How does an antibody grip a surface where acidic and basic side chains sit among greasy patches and exposed backbone? Each charge or polar group it covers gives up water and needs a partner in return. That is the problem posed by this site on a zinc/iron-chelating domain-containing protein from Planctomycetota. All structures and outcomes here come from computation, so they are plausible predictions that no experiment has checked.

The target: MTRVLATQLLSPHLAPGRECGSCTACCSVLAIVELQKPQRRACDHLCRSGCGIYAARPASCREFHCLWLRGALDADESLRPDRLGVMFDHFVMAGSEESHLIAFELWPDAFDAPLVQSLLTELTQTRDVHLSYRDGRWSTLQH

The starting antibody Fv: VH: QVQLVESGAEVKKPGSSVKVSCKASGGTFNRLLISWVRQAPGRGLEWMGRFKPRKGTPNYAQNFPGRVTITADKSTSTVYMELRSLTSDDTAVYYCARINGDLGFDVWGQGTMVTVSS VL: AIRMTQSPSTLSASVGDRVTITCRASQTIGFFLAWYQQKPGKAPKLLIYDASILRSGVPSRFSGSGSGTEFTLTISSLQPDDFATYYCQQVNRLSPFTFGQGTRLEIK

Here is the predicted structure of the unmutated complex.
């Protein structure tokens, strides 16, 4: 049991050569139940060098890999969330088992950038992409 | 749970056409993305094209130029694949399958055997 | 189009053996790889998606690994029910979907 979970936590989804580096986008955007951190609130453990509790991160943080880390986007570091202004994630709807994406806006107007628009068009070819705006709005690009 | 049920087996003569149906149930038809895949006896899987019911748009594989038409009838939740100008090389089982984003083809029809012989 | 090449084309093994099937993509596909099992006269069945995630109901003896251009499917202890043909498929969102040519697993 524990060994199986640890094997899953060793990131079979992390693409070779991908790492967060200085990116902390998920620390600001995601809700983290273990820390009682709400969505879109900077984590109390953020510091100048990244996560202050990196070695002791909760399971939710250790298990999360954005679409860029998973190799779903090109290796170009301009597509890393902190440089693109957008973080992509994947989820599967319960019941229907449909695959969906969510795009989190990290900067004002980040979705308007030509590179981001091109990515959104590409990603929407085979699944819905849900846009989460910084101001709390949502919209959906249907496939 | 989405289910896909295909039409029955067909025997066709060279030069004719075949139209295979794929009826979807257990989901919302406009949310599906349907592919057609064929398999000649003893051979591998060959992708033929896909269809988006919500937009009414197909995309076709390049190895069937002008021979494949994929359409749908929303009122019966059915997608159709028509293959024209049949030859004996078109003898195969024809599958429809749901494309589920990055998960691949997670639901398949039972297959429709199409035999082309003189 | 992205070509998918499987090896070996045929594999003979005994019940209890550990078997490995390899799939190579002609260009990087990240983790966008699926594995299918097909038994004679049946439609293919999705086993693994995202290169390594088992679909619900798939026995834990199946595993997948790899990323980029090199991927493997492993069966840790072969069972009689595992006699089948296995296909990999790239599911890159902008490319025409393509399958590997298949690996037929025969039980000795």
């Amino acid at each position: 049991m524990t060994r199986v979970l640890a094997t899953q936590l060793l990131s079979p989804h992390l693409a070779p050569g991908r790492e967060c580096g200085s990116c902390t986008a998920c620390c600001s955007v995601l809700a983290i139940v273990e820390l009682q951190k709400p969505q879109r609130r900077a984590c109390d453990h953020l510091c100048r060098s990244g996560c202050g509790i990196y070695a002791a991160r909760p399971a939710s943080c250790r298990e999360f890999h954005c679409l860029w880390l998973r190799g779903a986007l090109d290796a170009d570091e301009s597509l890393r969330p902190d440089r693109l202004g957008v973080m992509f994630d994947h989820f599967v709807m319960a019941g229907s088992e449909e695959s969906h994406l969510i795009a989190f806006e990290l900067w004002p107007d980040a979705f308007d950038a030509p590179l981001v628009q091109s990515l959104l068009t590409e990603l929407t070819q085979t699944r819905d992409v849900h846009l989460s705006y910084r101001d709390g709005r949502w919209s959906t690009l249907q496939h | 749970q989405v289910q896909l049920v295909e039409s029955g087996a067909e025997v066709k003569k060279p030069g004719s056409s075949v139209k295979v149906s794929c009826k979807a149930s257990g989901g919302t038809f406009n949310r599906l993305l349907i592919s057609w895949v064929r398999q000649a006896p003893g051979r591998g899987l060959e992708w033929m094209g896909r269809f988006k019911p919500r937009k009414g748009t197909p995309n076709y594989a390049q190895n069937f130029p002008g021979r494949v038409t994929i359409t749908a009838d929303k009122s019966t939740s059915t997608v159709y694949m028509e293959l024209r100008s049949l030859t004996s090389d078109d003898t195969a089982v024809y599958y429809c399958a749901r494309i589920n984003g990055d998960l691949g083809f997670d639901v398949w029809g039972q297959g429709t055997m199409v035999t082309v012989s003189s | 189009a992205i070509r998918m090449t499987q090896s070996p084309s045929t594999l003979s093994a005994s019940v209890g053996d550990r078997v490995t099937i390899t799939c190579r993509a002609s260009q990087t596909i990240g983790f966008f790889l699926a594995w299918y099992q097909q038994k004679p006269g049946k439609a293919p069945k999705l086993l693994i998606y995202d290169a390594s995630i088992l679909r619900s109901g798939v026995p834990s003896r199946f595993s997948g690994s790899g990323s980029g251009t090199e991927f493997t499917l492993t069966i840790s202890s072969l069972q009689p029910d595992d006699f089948a043909t296995y296909y990999c498929q790239q599911v890159n969102r902008l490319s025409p979907f393509t399958f590997g040519q298949g690996t037929r697993l025969e039980i000795k």

H: and L: mark the binder's heavy and light chains, and residues without a prefix belong to the target. Numbering is sequential along each chain.

The first variant combines H:N100Y and L:D50Q. In CDR-H3, H:Asn100 hydrogen-bonds to the backbone of Glu97 and Ser99 and rests against Glu98, while L:Asp50 in CDR-L2 forms a salt bridge with Arg70. For binding to the target, the pair is predicted to be highly detrimental. No reliable bound structure emerges. Tyrosine may be too bulky to replace the amide, and glutamine lacks the charge for a salt bridge, but either swap could be responsible.

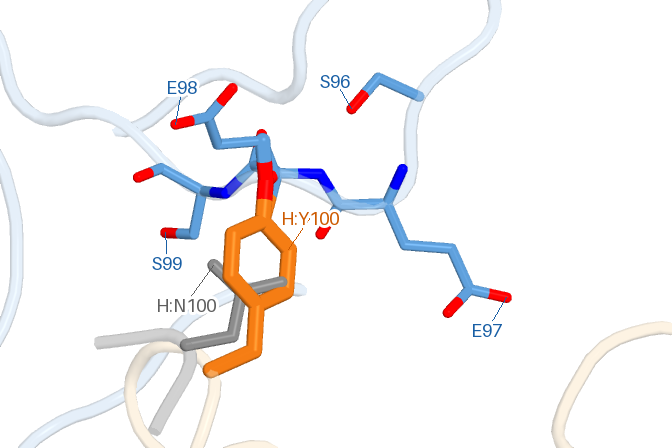
H:N100Y beside target residues Ser96 to Ser99, with the old side chain gray, the new one orange and the target blue. In every panel, a dashed line is a polar contact in that particular model; the text counts only contacts that most of the models share.

Next come H:R50M and H:R98E. H:Arg50 in CDR-H2 only grazes Gln125 and Thr126, and H:Arg98 in CDR-H3 brushes Ser96 and Glu98. After these swaps, the binder is expected to hold on more loosely than the best design so far, still the starting one. Its placement becomes uncertain. Such faint contacts explain little, though a new glutamate near acidic Glu98 could be repelled.

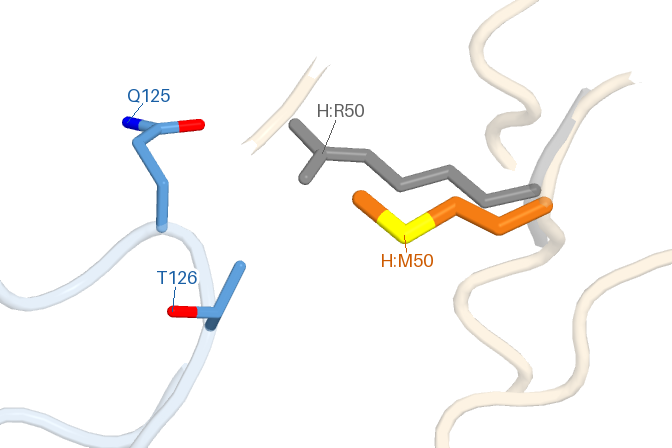
H:R50M near Gln125 and Thr126, overlaid on the earlier design's pose.

L:R93M replaces a CDR-L3 arginine that forms a salt bridge with Glu122, lies against Glu122 and Leu123, and hydrogen-bonds to the Ala72 backbone. With this swap, the modelled association seems to hold. Methionine settles against Arg127 instead, so nonpolar contact may make up for the lost polar bonds. With no clear gain, arginine stays.

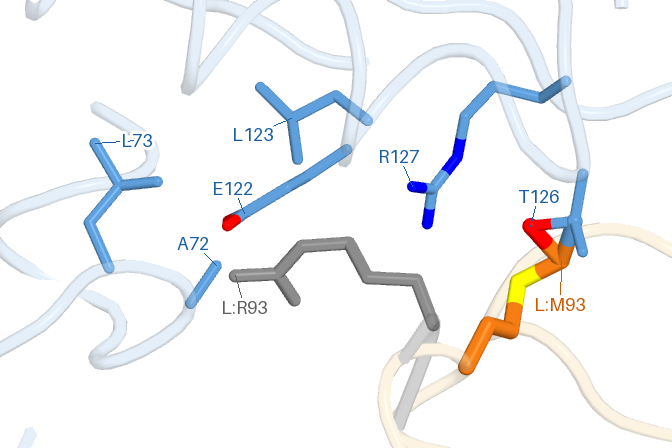
L:R93M among Ala72, Glu122, Leu123 and Arg127.

H:N100L changes only the asparagine that bonds to the backbone of Glu97 and Ser99. Affinity will probably decrease, according to the model, which cannot settle on a bound arrangement. Leucine is close to asparagine in size but its side chain makes no hydrogen bonds, which suggests that filling the space is not enough.

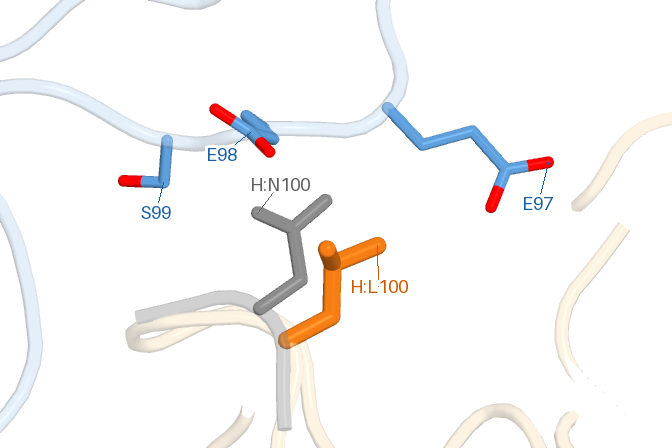
H:N100L next to Glu97, Glu98 and Ser99.

H:N100D revisits that backbone-binding asparagine, together with H:L103N, which replaces a CDR-H3 leucine resting on Val92. Against the best design so far, predicted binding is much weaker. There is no trustworthy complex to inspect. Aspartate cannot donate hydrogen bonds and brings negative charge toward two glutamates, while asparagine is a poor partner for valine. Both could contribute, and all three replacements at H:100 lack the original amide.

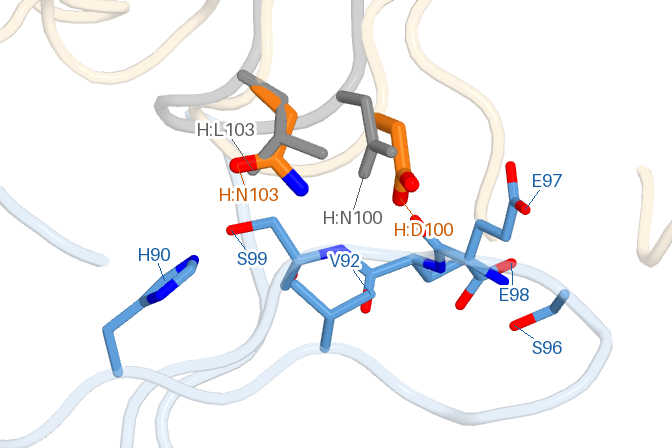
H:N100D and H:L103N near Val92 and Glu97 to Ser99, overlaid on the earlier design's pose.

H:R54I alters CDR-H2, where H:Arg54 leans on Gln142 and hydrogen-bonds to the backbone of Gln142 and His143. Predicted affinity for this variant goes down, and its position on the target is unresolved. Isoleucine probably has neither the reach nor the hydrogen-bond donors to engage the end of the target chain.

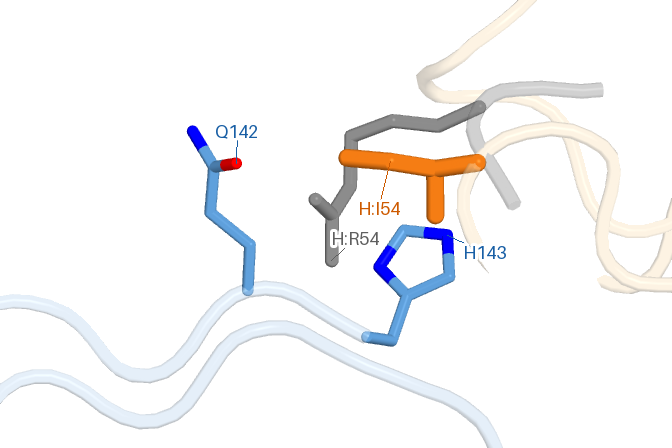
H:R54I beside Gln142 and His143.

The next variant pairs H:G101V with L:R55G. H:Gly101 in CDR-H3 lightly touches Ser99, Thr126 and Arg127, and L:Arg55 in CDR-L2 just reaches Glu97. For binding, the combination is computed to be detrimental. No dependable structure results. Valine might crowd a close approach or strain the loop, and losing arginine might weaken the attraction to Glu97.

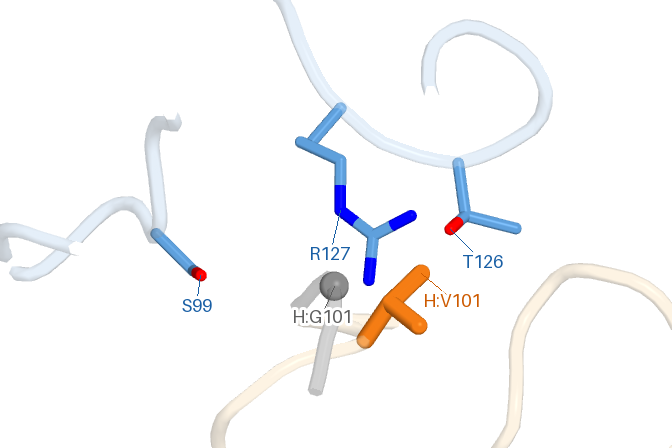
H:G101V near Ser99, Thr126 and Arg127, overlaid on the earlier design's pose.

H:L33I and L:F32W change the first CDR of each chain, where H:Leu33 sits on Thr126 and L:Phe32 on Ala72. After these swaps, the binder is predicted to hold on more tightly than the best design so far, and both are carried forward. H:Ile33 keeps Thr126 and adds His143, while L:Trp32 lies against Leu123 and Arg127. Nearby, H:Arg31 gains packing on Glu98, H:Ile99 meets Thr126, and H:Gly101 makes a backbone-to-backbone hydrogen bond with Thr126. The broad tryptophan ring suits both leucine and arginine, and the interface appears to fit more snugly, though the credit cannot be divided between the swaps.

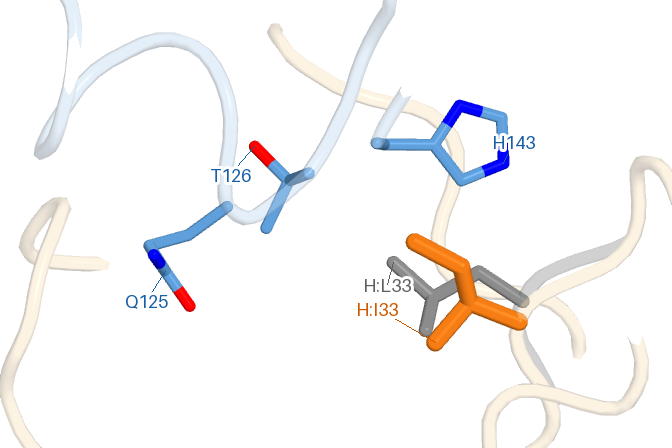
H:L33I beside Gln125, Thr126 and His143.

On this new background come H:K52F and H:R98S. H:Lys52 in CDR-H2 hydrogen-bonds to the Gln125 backbone, and H:Arg98 skims Ser96, Glu97 and Glu98. With this pair, the modelled association seems to deteriorate sharply, leaving no convincing pose. Phenylalanine cannot replace the lysine's hydrogen bond. This is also the second unfavorable variant to remove H:Arg98, whose charge may matter near the glutamates, though it is never changed alone.

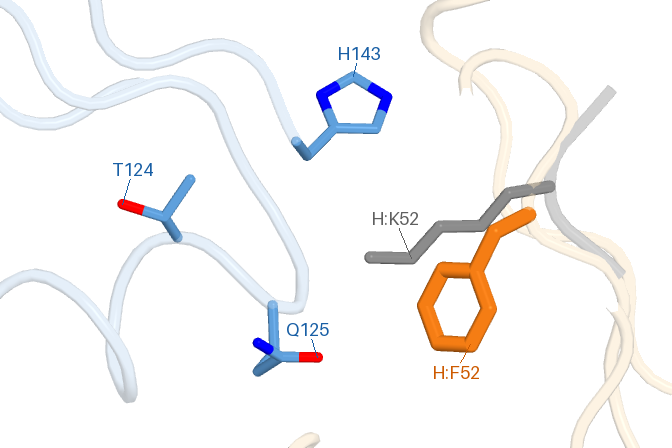
H:K52F near Thr124, Gln125 and His143, overlaid on the earlier design's pose.

L:F31N replaces a CDR-L1 phenylalanine that now rests on Ala72. In this case, computed affinity will probably increase, and the swap is kept. L:Asn31 hydrogen-bonds to the Arg70 backbone, makes a backbone-to-backbone bond with Gly71, and nestles against Gly71 and Ala72. This stretch exposes its main chain, which a small amide likely satisfies better than a nonpolar ring does.

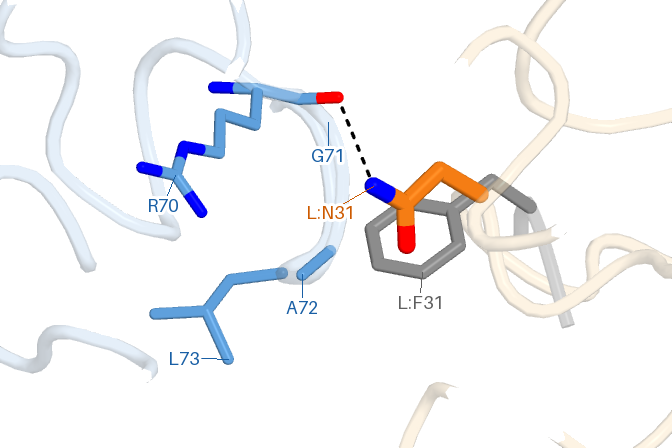
L:F31N alongside Arg70, Gly71, Ala72 and Leu73.

L:S52V changes a CDR-L2 serine that lies against His13. Compared with the best design so far, predicted binding is about equivalent. Valine makes only glancing contact with Pro12 and His13, which suggests that the position tolerates a small branched side chain without profiting from it. Serine remains.

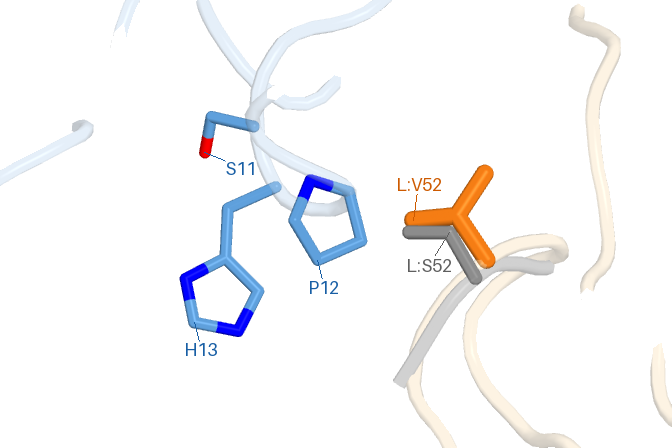
L:S52V near Ser11, Pro12 and His13.

L:S52T changes the same serine beside His13, this time with L:R55Y, which replaces the arginine grazing Glu97. Predicted affinity for this variant goes down steeply, and the binder has no well-defined placement. Because the similarly shaped valine is tolerated at L:52, suspicion falls on L:R55Y. Both variants that remove L:Arg55 fare poorly, but neither isolates it.

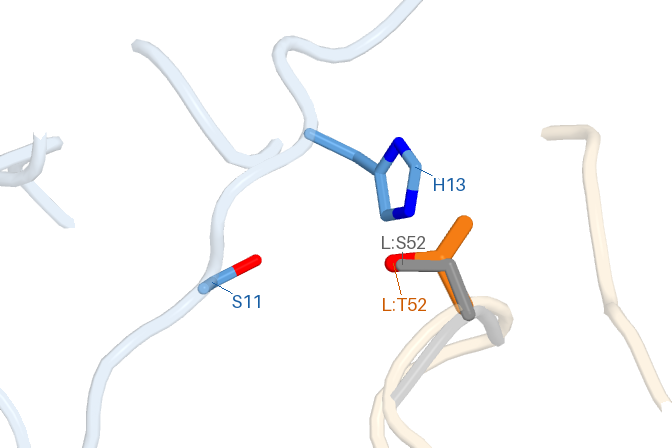
L:S52T near Ser11 and His13, overlaid on the earlier design's pose.

Another variant joins L:I53Y and L:L94V. L:Ile53 in CDR-L2 has no consistent contact with the target, while L:Leu94 in CDR-L3 touches Glu122 and Gln125. For binding, the pair is predicted to be beneficial, and both swaps are adopted. L:Tyr53 packs against His13 and Arg70 and hydrogen-bonds to Arg70, while L:Val94 retains only Gln125. A ring with a hydroxyl suits these flat, polar side chains and is the more visible explanation, although valine may help too.

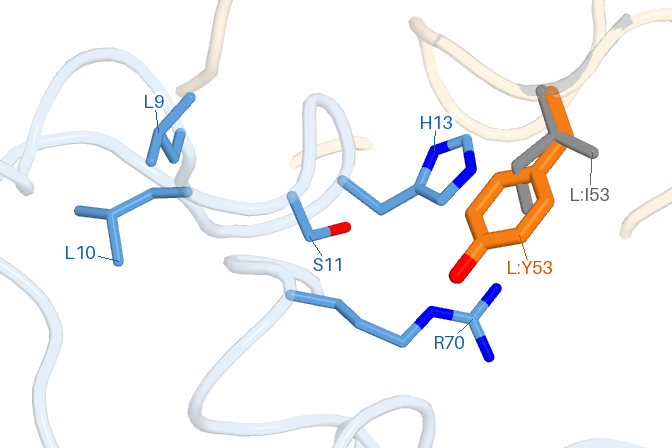
L:I53Y with Ser11, His13 and Arg70.

H:K52P and L:Y53N replace the lysine bonded to the Gln125 backbone and the tyrosine engaging His13 and Arg70. After these swaps, the binder is expected to hold on far more loosely than the best design so far. Its pose shifts: H:Pro52 finds no lasting contact, and L:Asn53 hydrogen-bonds to Ser11 instead. The L:Asp50 salt bridge to Arg70 and a hydrogen bond from L:Ser52 to His13 also disappear. Removing anchors on both chains probably unsettles their neighbors, so neither swap is kept.

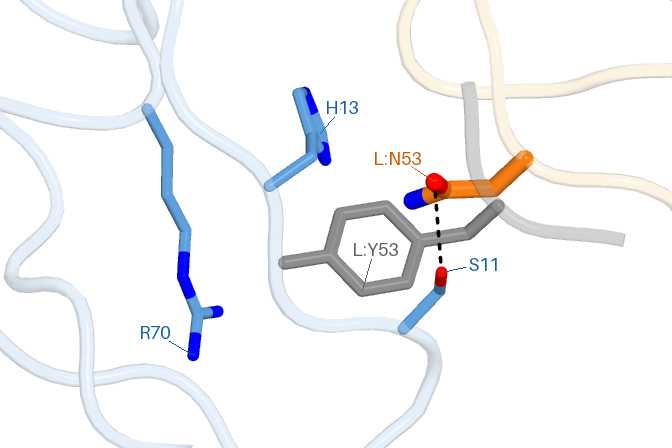
L:Y53N near Ser11, His13 and Arg70.

The best design overall carries H:L33I, L:F31N, L:F32W, L:I53Y and L:L94V. It is predicted to bind far better than the start, with a confidently modelled interface.

Its sequence: VH: QVQLVESGAEVKKPGSSVKVSCKASGGTFNRLIISWVRQAPGRGLEWMGRFKPRKGTPNYAQNFPGRVTITADKSTSTVYMELRSLTSDDTAVYYCARINGDLGFDVWGQGTMVTVSS VL: AIRMTQSPSTLSASVGDRVTITCRASQTIGNWLAWYQQKPGKAPKLLIYDASYLRSGVPSRFSGSGSGTEFTLTISSLQPDDFATYYCQQVNRVSPFTFGQGTRLEIK

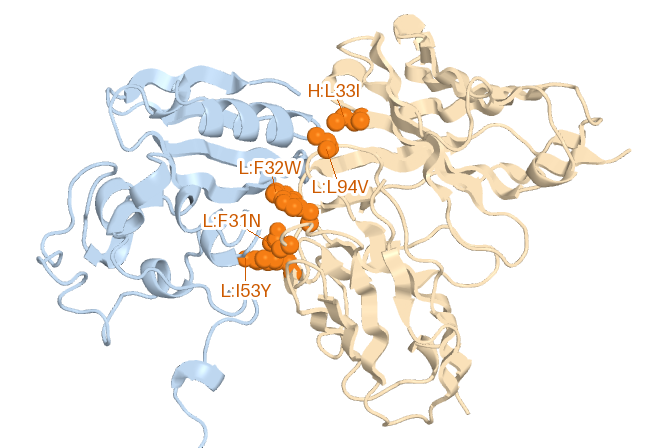
The whole final complex, with the target pale blue, the binder pale orange and the changed side chains as orange spheres.

The predictions favor a binder that offers hydrogen bonds to this target's exposed backbone. That means small amides at H:100 for Glu97 and Ser99 and at L:31 for Arg70, and long donors at H:52 and H:54 for Gln125 and His143. Glycine at H:101 appears to let the main chain approach Thr126.

Around those bonds, the favored design places isoleucine at H:33 against Thr126, tryptophan at L:32 against Leu123 and Arg127, and tyrosine at L:53 against His13 and Arg70, each introduced as part of a pair. It also keeps complementary charges: H:Arg31 with Glu98 and Asp128, H:Asp102 with Arg127, and L:Asp50 with Arg70. There is some freedom at L:93 and L:52, which accept methionine and valine respectively.

The clearest thing to avoid, in these predictions, is trading a side chain that bonds to target backbone for a nonpolar one at H:100 or H:54. More tentatively, they argue against the same trade at H:52, against adding negative charge near Glu97 and Glu98, and against removing the arginines that border those glutamates.